Mutating a nanobody against a Pseudoalteromonas orphan protein

A surface that mixes oily and polar groups poses a two-part problem: a binder must cover the hydrophobic side chains closely without burying polar ones unpartnered. The target here, an orphan protein from an unclassified Pseudoalteromonas (possibly one domain of it), offers such a surface, largely on helices. The binder is a nanobody of 121 residues. All structures and outcomes below are predicted by a model, and none has been measured.

Target sequence: MENDINMLSEHIMDLDNLKIEYNPKVIESLKEIREWSMEYVSEQFNAGLSLEDATKKLSTELNKNHPNLTDETIYNIFIYVHFYLCR

Starting nanobody: QVQLQESGGGLVQAGGSLRLSCAASRSDFTIVAMNWYRQPPGMQRELVATIFDGGFTLYADSVKGRFTISRDRARNTVYLQMNSLKPEDTGVYYCNAVAGNSEEQKLKEYWGQGTQVTVSS

Structure prediction before any mutation:
């Protein structure tokens, strides 16, 4: 599952309109991680943490809860989170 | 729409230091992250360091503790401080920006032309 998630992570911005065929359960799993990450950072930021500190906490939680995500997947999640929080 | 101009490369002895700069043009685009990549001779381009808009940084394992990415928001400039340089750090260093346009809701990447760093033994 997580290896398949890693292969899909470059498409993190387009999961709702994905142009390629891929296992729907893998798509949904990456969506869940993506959205959880967004909500987590938003909660920490709204509670008064800097975006930098909230992102550091997210990194810790992703490594703990999803230890097989690659550095590329973590980077892509951070891009997604920062894109939508900076809008 | 984002223009990047790198500077600071050169020839340096092993153990030495260099500071690279990347000036970004002013833009209505929101820059999500700024990256430094490098391309060693005969090898693929690799990510070296990232600074996200909020200030969070990431580093490749090969440069942790030796390189520091930083930003001067007033000058729209990102820096890469490179200390304890090794011959294996030799390569062309590229600045990269990941930016979003609110109208398109889409990320775009912008690249500088690169600056040569050569570390001699």
């Amino acid at each position: 599952m997580e290896n398949d998630i890693n292969m899909l992570s470059e498409h993190i911005m387009d999961l709702d309109n994905l142009k390629i065929e891929y296992n729907p359960k893998v798509i949904e799993s990456l969506k869940e991680i993506r959205e959880w990450s967004m909500e987590y950072v938003s909660e920490q930021f709204n509670a008064g943490l800097s975006l930098e500190d909230a992102t550091k906490k997210l990194s810790t939680e992703l490594n703990k809860n999803h230890p097989n995500l690659t550095d590329e997947t973590i980077y892509n999640i951070f891009i997604y989170v920062h894109f939508y929080l900076c809008r | 729409q984002v223009q990047l101009q790198e500077s600071g490369g050169g020839l340096v002895q092993a153990g030495g230091s260099l500071r690279l700069s990347c000036a970004a043009s002013r833009s209505d685009f929101t820059i999500v992250a700024m990256n430094w990549y490098r391309q060693p001779p005969g090898m693929q381009r690799e990510l070296v360091a990232t600074i996200f808009d909020g200030g969070f940084t990431l580093y490749a394992d090969s440069v942790k503790g030796r390189f520091t990415i930083s930003r001067d928001r007033a000058r729209n400039t990102v820096y890469l401080q490179m200390n304890s340089l090794k011959p294996e750090d030799t390569g062309v260093y590229y600045c990269n920006a990941v930016a979003g346009n609110s109208e398109e809701q889409k990320l775009k990447e912008y690249w500088g032309q690169g600056t040569q760093v050569t570390v001699s033994s």

Residues are numbered sequentially along each chain, not by an antibody scheme. In the starting model, V32 in the nanobody's CDR1 loop rests on target I79, H82 and F83, while N35 hydrogen-bonds to target Y75. From CDR2, F52 meets target Y75, F78, I79 and H82, with D53, F56 and L58 making contacts nearby. From CDR3, V98 touches target I79, and L107 touches target M13 and F83. Each trial mutates the best design so far and is compared with it.

Trial 1. What happens when G54S adds a small polar side chain to CDR2? Result: The variant is far superior by the score and becomes the best design so far. Glycine only grazes target L51, E52 and H82, whereas serine packs against all three and hydrogen-bonds to H82. It probably fills a small gap while giving the histidine a polar partner.

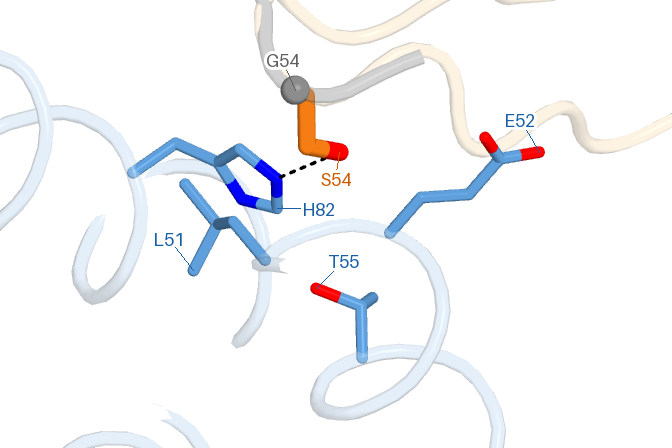
G54S beside target L51, E52, T55 and H82, with the old side chain in gray, the new one in orange and target residues in blue. Throughout, dashed lines are the polar contacts of just the one model drawn; the discussion ignores those that don't recur across predictions.

Trial 2. How does the CDR3 pair V98W/Q105V fare? Result: It is far inferior by the score and is dropped. Tryptophan touches target I79 just as valine does, adding bulk but no new partner. V105 loses glutamine's hydrogen bond to target Y84 and only brushes F83 and R87, while nanobody S102 comes off target R87. Crowding, the lost bond or both could be responsible.

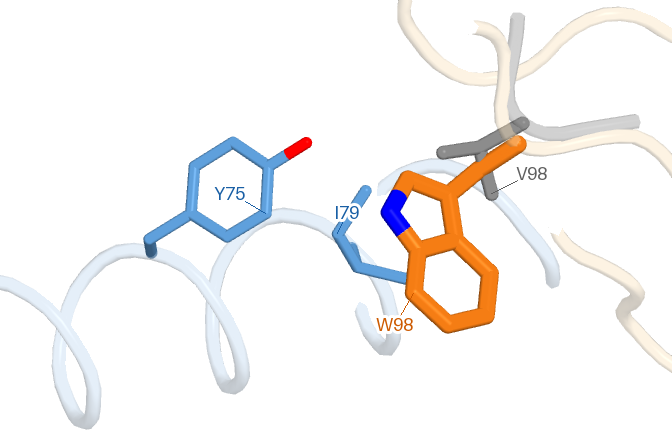
V98W with target Y75 and I79.

Trial 3. What does A33P do in CDR1? Result: By the score this mutation is far inferior, so alanine stays. Alanine hardly reaches target I79, while proline packs against both I79 and Y75. The added contact does not explain the outcome. Proline restricts the backbone and removes its amide hydrogen, which may disturb the loop.

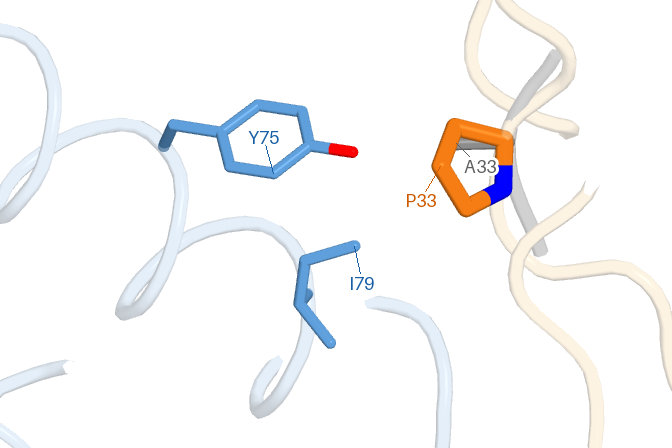
A33P with target Y75 and I79.

Trial 4. How does L58M, an exchange of hydrophobic side chains in CDR2, compare? Result: The variant is superior by the score and is carried forward. Leucine touches target Y75 and F78, methionine only F78, and the nanobody shifts its pose. Its T30 and D53 gain contact with target F83, and its A33 with target I79. Meanwhile, nanobody V32, S54 and F56 lose target H82, L51 and K56, respectively. Flexible methionine may let the whole interface settle differently.

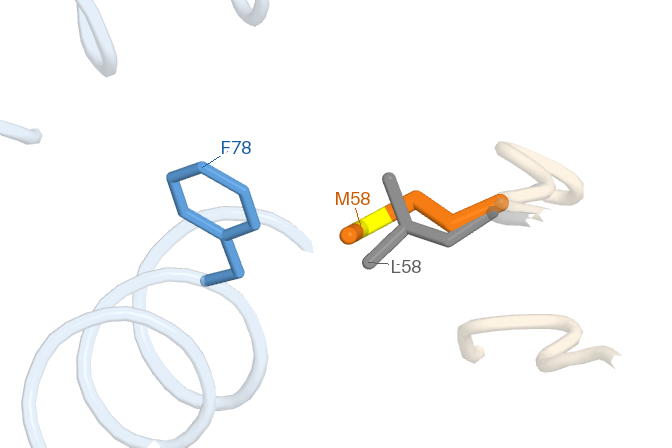
L58M with target F78, the old binder laid onto the new pose.

Trial 5. What follows from S54N/F56H in CDR2? Result: The pair is inferior by the score and is not kept. N54 still touches target H82 but now hydrogen-bonds to its backbone. H56 trades phenylalanine's contact with target T55 for L51, retains E52 and H82, and bonds to the E52 backbone. Nanobody M58 gains target E52, T55 and K56, while nanobody T30, A33 and F52 lose target F83, I79 and Y75, respectively. Neither mutation can be singled out.

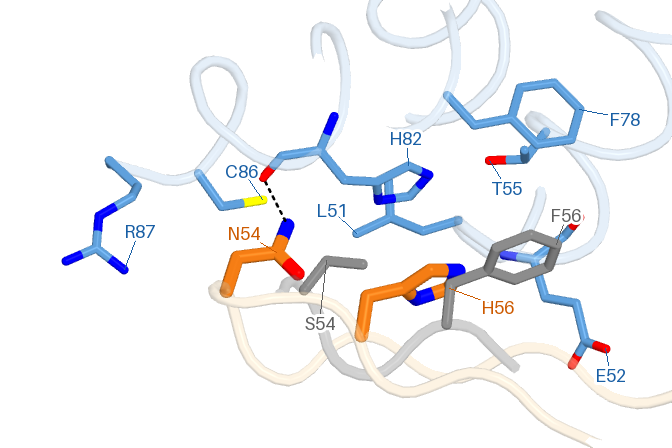
S54N/F56H with target L51, E52, T55, F78 and H82.

Trial 6. What is the effect of V32Y/Q105W, which puts aromatic rings in CDR1 and CDR3? Result: The score rates it far inferior, and it is set aside. Y32 keeps valine's contacts with target I79 and F83 and adds M13. In this pose, nanobody Q105 hydrogen-bonds to target H11 and to the backbone of N17 and K19. W105 lies against target D14, N17 and K19 with none of those bonds. Nanobody K106 gains a salt bridge to target E10, and nanobody A33 loses target I79. The missing hydrogen bonds or the extra bulk may be the cost.

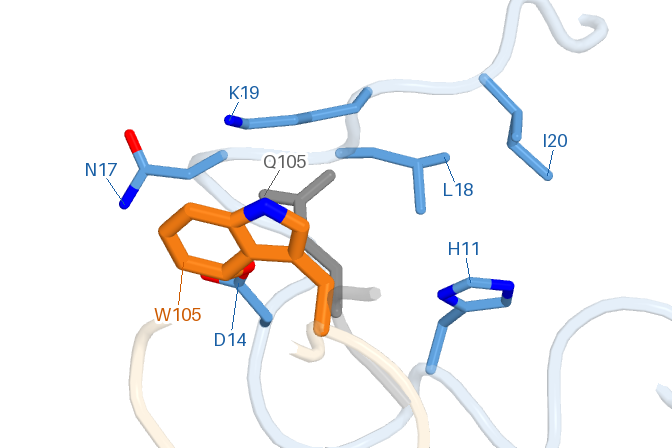
Q105W with target H11, D14, N17, L18 and K19.

Trial 7. How does F56N fare in CDR2? Result: It is about level by the score, and phenylalanine stays. The ring touches target E52, T55 and H82; asparagine keeps only H82 but hydrogen-bonds to it. Nanobody M58 picks up target E52, T55 and K56, perhaps compensating. The gains and losses elsewhere match those of trial 5, so they alone are unlikely to explain that decline.

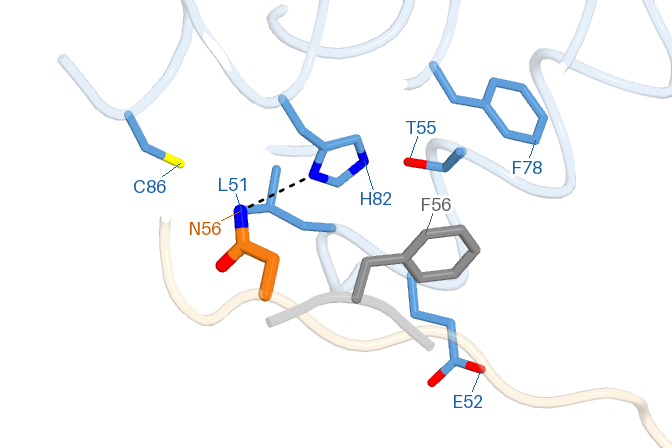
F56N with target E52, T55, F78 and H82.

Trial 8. What does F52Y/S54P do in CDR2? Result: This variant is far inferior by the score and is discarded. The model cannot place it reliably, so its contacts are unknown. Tyrosine adds a hydroxyl to a ring that sits among target Y75, F78, I79 and H82. Proline removes the serine that bonds to target H82 and constrains the loop. Either could be disruptive.

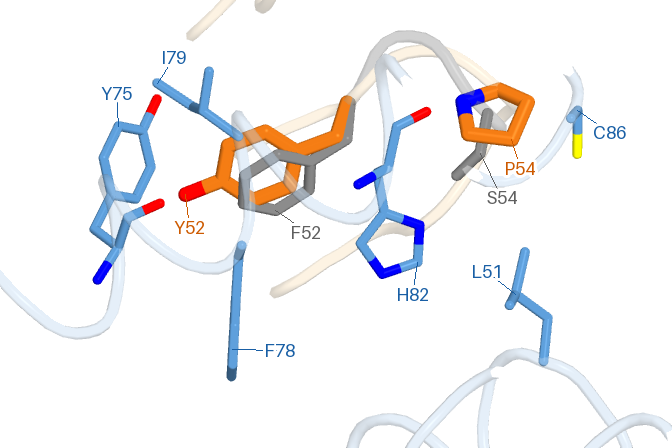
F52Y/S54P with target L51, Y75, F78, I79 and H82, the variant laid onto the earlier design's pose.

Trial 9. How does D53S/L107P, spanning CDR2 and CDR3, compare? Result: Superior by the score, it becomes the best design so far. S53 gives up aspartate's contact with target F83 and salt bridge to R87, and only skims H82. P107 keeps target M13 and gains F83, but loses N76, I79 and a backbone hydrogen bond to E10. The pose shifts: nanobody V32, N35 and S54 gain packing on target H82, Y75 and L51, respectively, while nanobody T30, A33 and F56 lose target F83, I79 and E52. The new seating may outweigh the lost polar bonds, though the credit cannot be divided between the mutations.

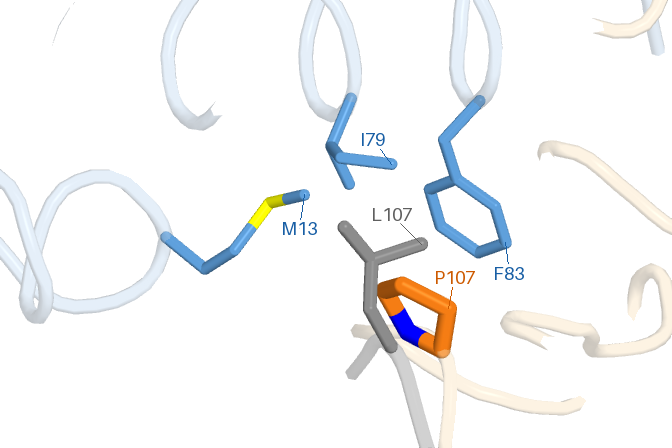
L107P with target M13, I79 and F83, the old binder laid onto the new pose.

Trial 10. What does S102Y change in CDR3? Result: The score is essentially unchanged, and serine is retained. Serine's backbone hydrogen-bonds to target R87, whereas tyrosine packs against that arginine. One interaction seems to substitute for the other.

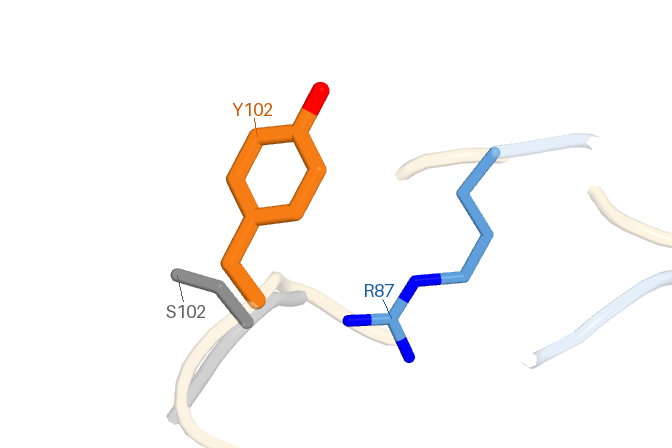
S102Y with target R87.

Trial 11. What comes of enlarging CDR2 and CDR3 side chains with T50F/G100M? Result: The combination is far inferior by the score and is dropped. F50 touches target Y75, as threonine does, and M100 packs on target F83, which glycine scarcely reaches. Nanobody M58 gains target F78, but nanobody V32, N35 and F56 lose packing on target F83, Y75 and S59, respectively. One or both larger side chains may displace neighbours that already fit.

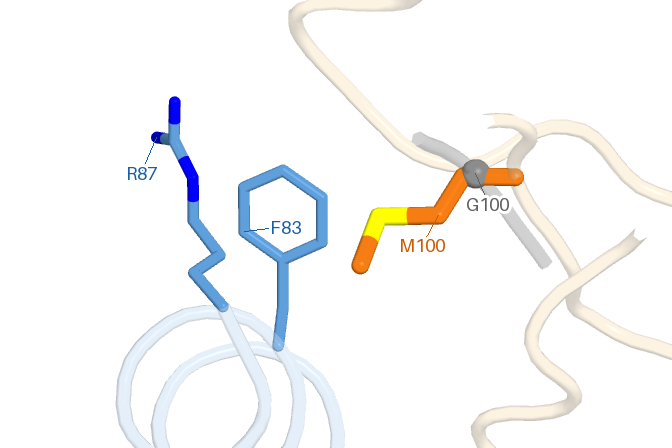
G100M with target F83 and R87.

Trial 12. How does V32A/S54E, in CDR1 and CDR2, turn out? Result: It ranks far inferior by the score and is not kept. Alanine retains target F83 but loses valine's contacts with I79 and H82. E54 keeps serine's contacts and adds packing on target E52 and a hydrogen bond to T55. Nanobody M58 gains target F78, and nanobody F56 loses target S59. A gap at position 32 and a new negative charge beside target E52 are both plausible causes.

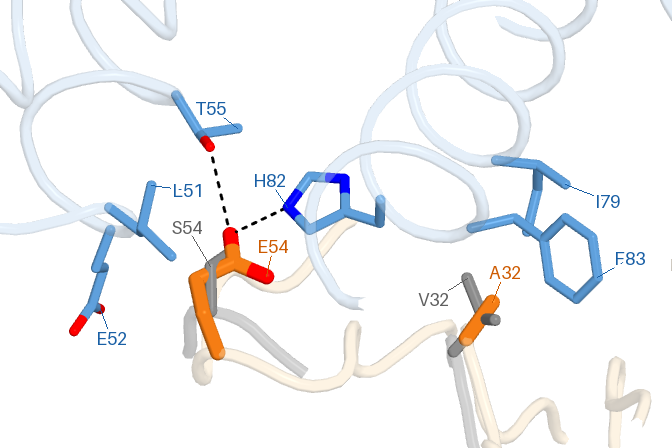
V32A/S54E with target L51, E52, T55, I79, H82 and F83.

Trial 13. What is the effect of S102T in CDR3? Result: The two designs are comparable by the score, so serine remains. Both residues hydrogen-bond to target R87 through their backbone, which probably makes the added methyl group unimportant.

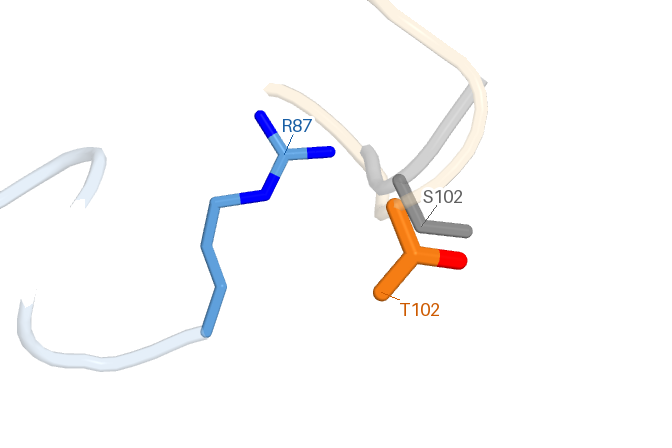
S102T with target R87.

Trial 14. What happens when V32R brings a positive charge into CDR1? Result: The variant is inferior by the score, and valine stays. Arginine holds on to target H82 and F83 but loses I79. Nanobody K106 also loses packing on target D14, while nanobody M58 gains target F78. A long, charged side chain appears to suit this largely hydrophobic spot less well than compact valine.

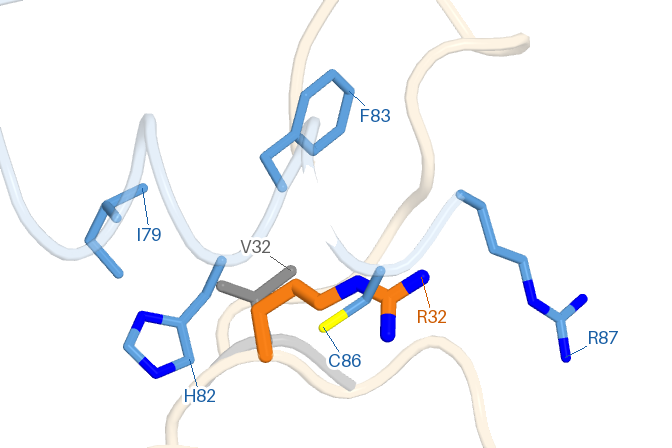
V32R with target I79, H82, F83 and R87.

Trial 15. How does the CDR3 charge reversal K108D fare? Result: By the score it makes little difference, and it is not adopted. Neither lysine nor aspartate makes lasting contact with the target, which likely explains the indifference.

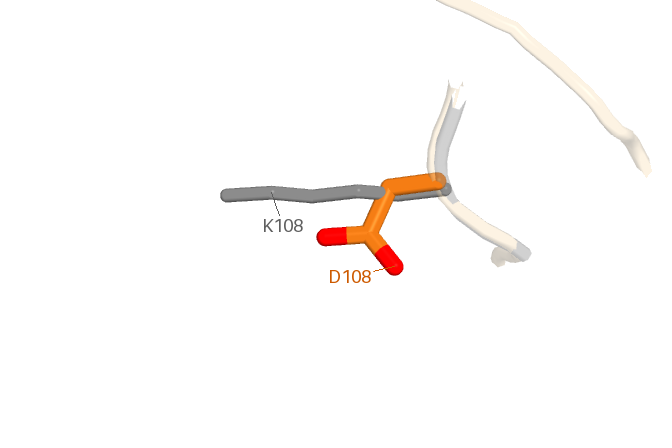
K108D, with no target residue close enough to be drawn.

Trial 16. What follows when F56G removes a CDR2 side chain? Result: The design is inferior by the score and is set aside. In the current pose, phenylalanine covers target T55, K56, S59 and F78, while glycine just brushes E52. Unlike asparagine in the earlier pose of trial 7, glycine has no side chain to offer a bond in exchange, which may explain the difference.

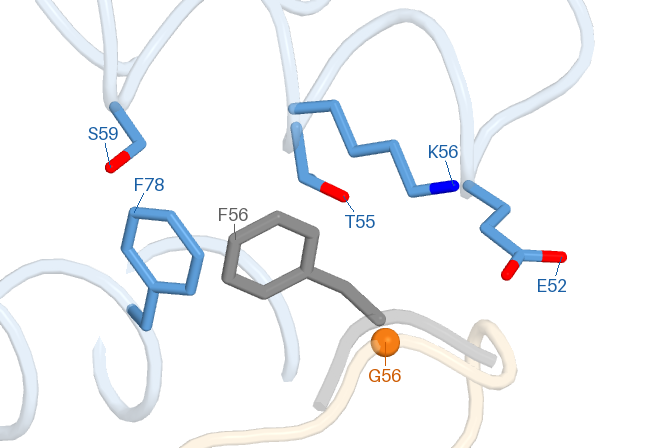
F56G with target E52, T55, K56, S59 and F78.

Trial 17. What does F56Y do at that CDR2 position? Result: It is roughly equal by the score, and phenylalanine is kept. Tyrosine preserves the packing on target T55, K56 and F78 and replaces the S59 contact with a hydrogen bond. The hydroxyl seems to be accommodated without a clear gain.

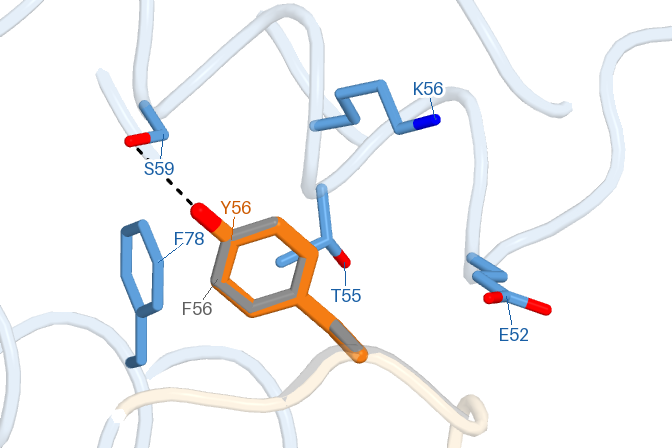
F56Y with target T55, K56, S59 and F78.

Trial 18. How does F52V compare in CDR2? Result: Valine is far inferior by the score and is dropped. Of the ring's four target partners, Y75, F78, I79 and H82, only H82 remains. Nanobody S54 gains a hydrogen bond to target T55, and nanobody M58 reaches target F78, but these apparently cannot replace the ring. Hydrophobicity without the right size and shape seems insufficient here.

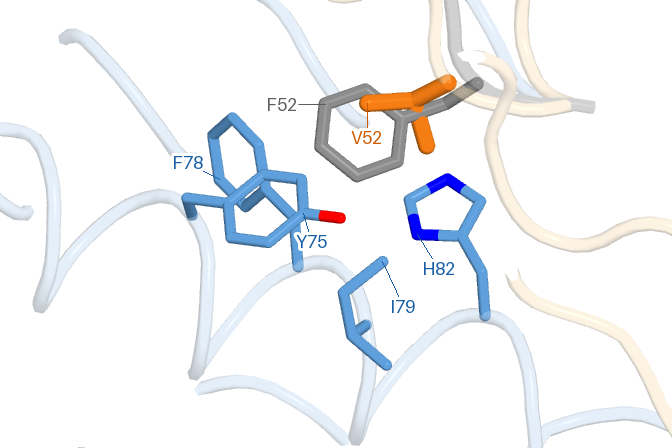
F52V with target Y75, F78, I79 and H82.

Trial 19. What is the outcome of F52G/K106N, in CDR2 and CDR3? Result: The pair is far inferior by the score and is discarded. No dependable pose emerges. The mutations remove both the ring that meets target Y75, F78, I79 and H82 and the lysine that touches target M13 and forms a salt bridge with D14. Trial 18 suggests that losing the ring could suffice, leaving the lysine's contribution uncertain.

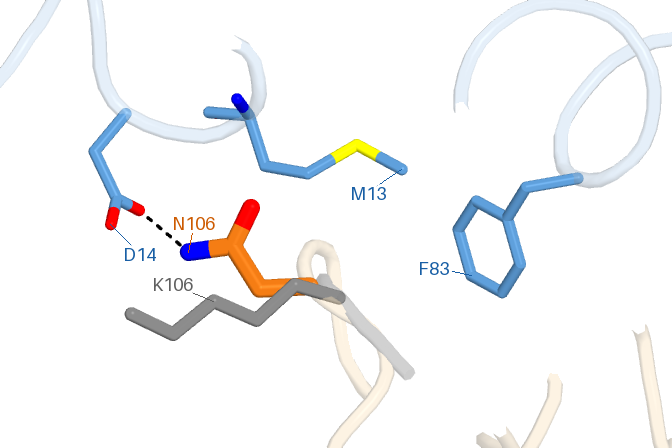
K106N with target M13, D14 and F83.

The best design overall carries D53S/G54S/L58M/L107P. It is far superior to the start by the score, and its interface is predicted with confidence.

Final nanobody: QVQLQESGGGLVQAGGSLRLSCAASRSDFTIVAMNWYRQPPGMQRELVATIFSSGFTMYADSVKGRFTISRDRARNTVYLQMNSLKPEDTGVYYCNAVAGNSEEQKPKEYWGQGTQVTVSS

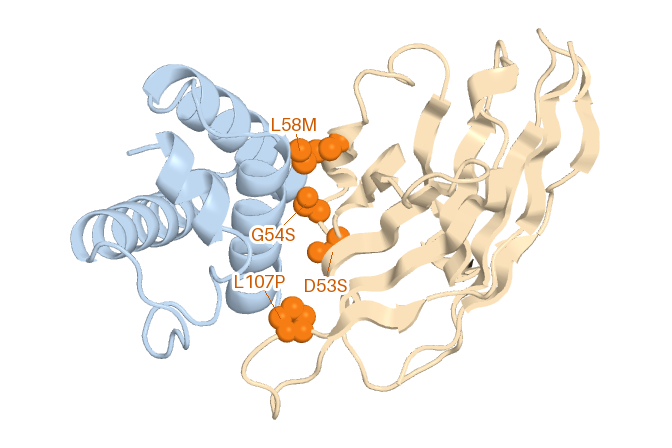
The whole final complex, with the target in pale blue, the binder in pale orange and the side chains that differ from the start as orange spheres.

What does this target want from a binder? The predictions favor close coverage of its Y75, F78, I79, H82 and F83. On the nanobody, that means phenylalanine at position 52 and compact, hydrophobic valine at 32, supported by N35 and T50 against target Y75 and V98 against target I79. At 54 they favor serine, small and able to hydrogen-bond to target H82. At 56 either phenylalanine or tyrosine serves, and asparagine is tolerated in an earlier pose. Methionine is preferred to leucine at 58, where it finally rests on target D71, I74 and Y75.

In CDR3, the favored model sets P107 against target M13 and F83, a mutation tested only together with D53S. Nanobody K106 pairs with target D14, and the backbones of nanobody S102 and Q105 bond to target R87 and Y84, respectively. Positions 102 and 108 tolerate the replacements tried. Nanobody D61, in the framework, lies near the like-charged target D71, a possible repulsion that no trial tests.

The predictions argue against shrinking nanobody F52, and against proline at 33, arginine at 32 and glycine at 56. They also disfavor the variants with added bulk at 32, 50, 98, 100 or 105, or with residues larger than serine at 54, although apart from V32R these come in pairs that prevent individual blame.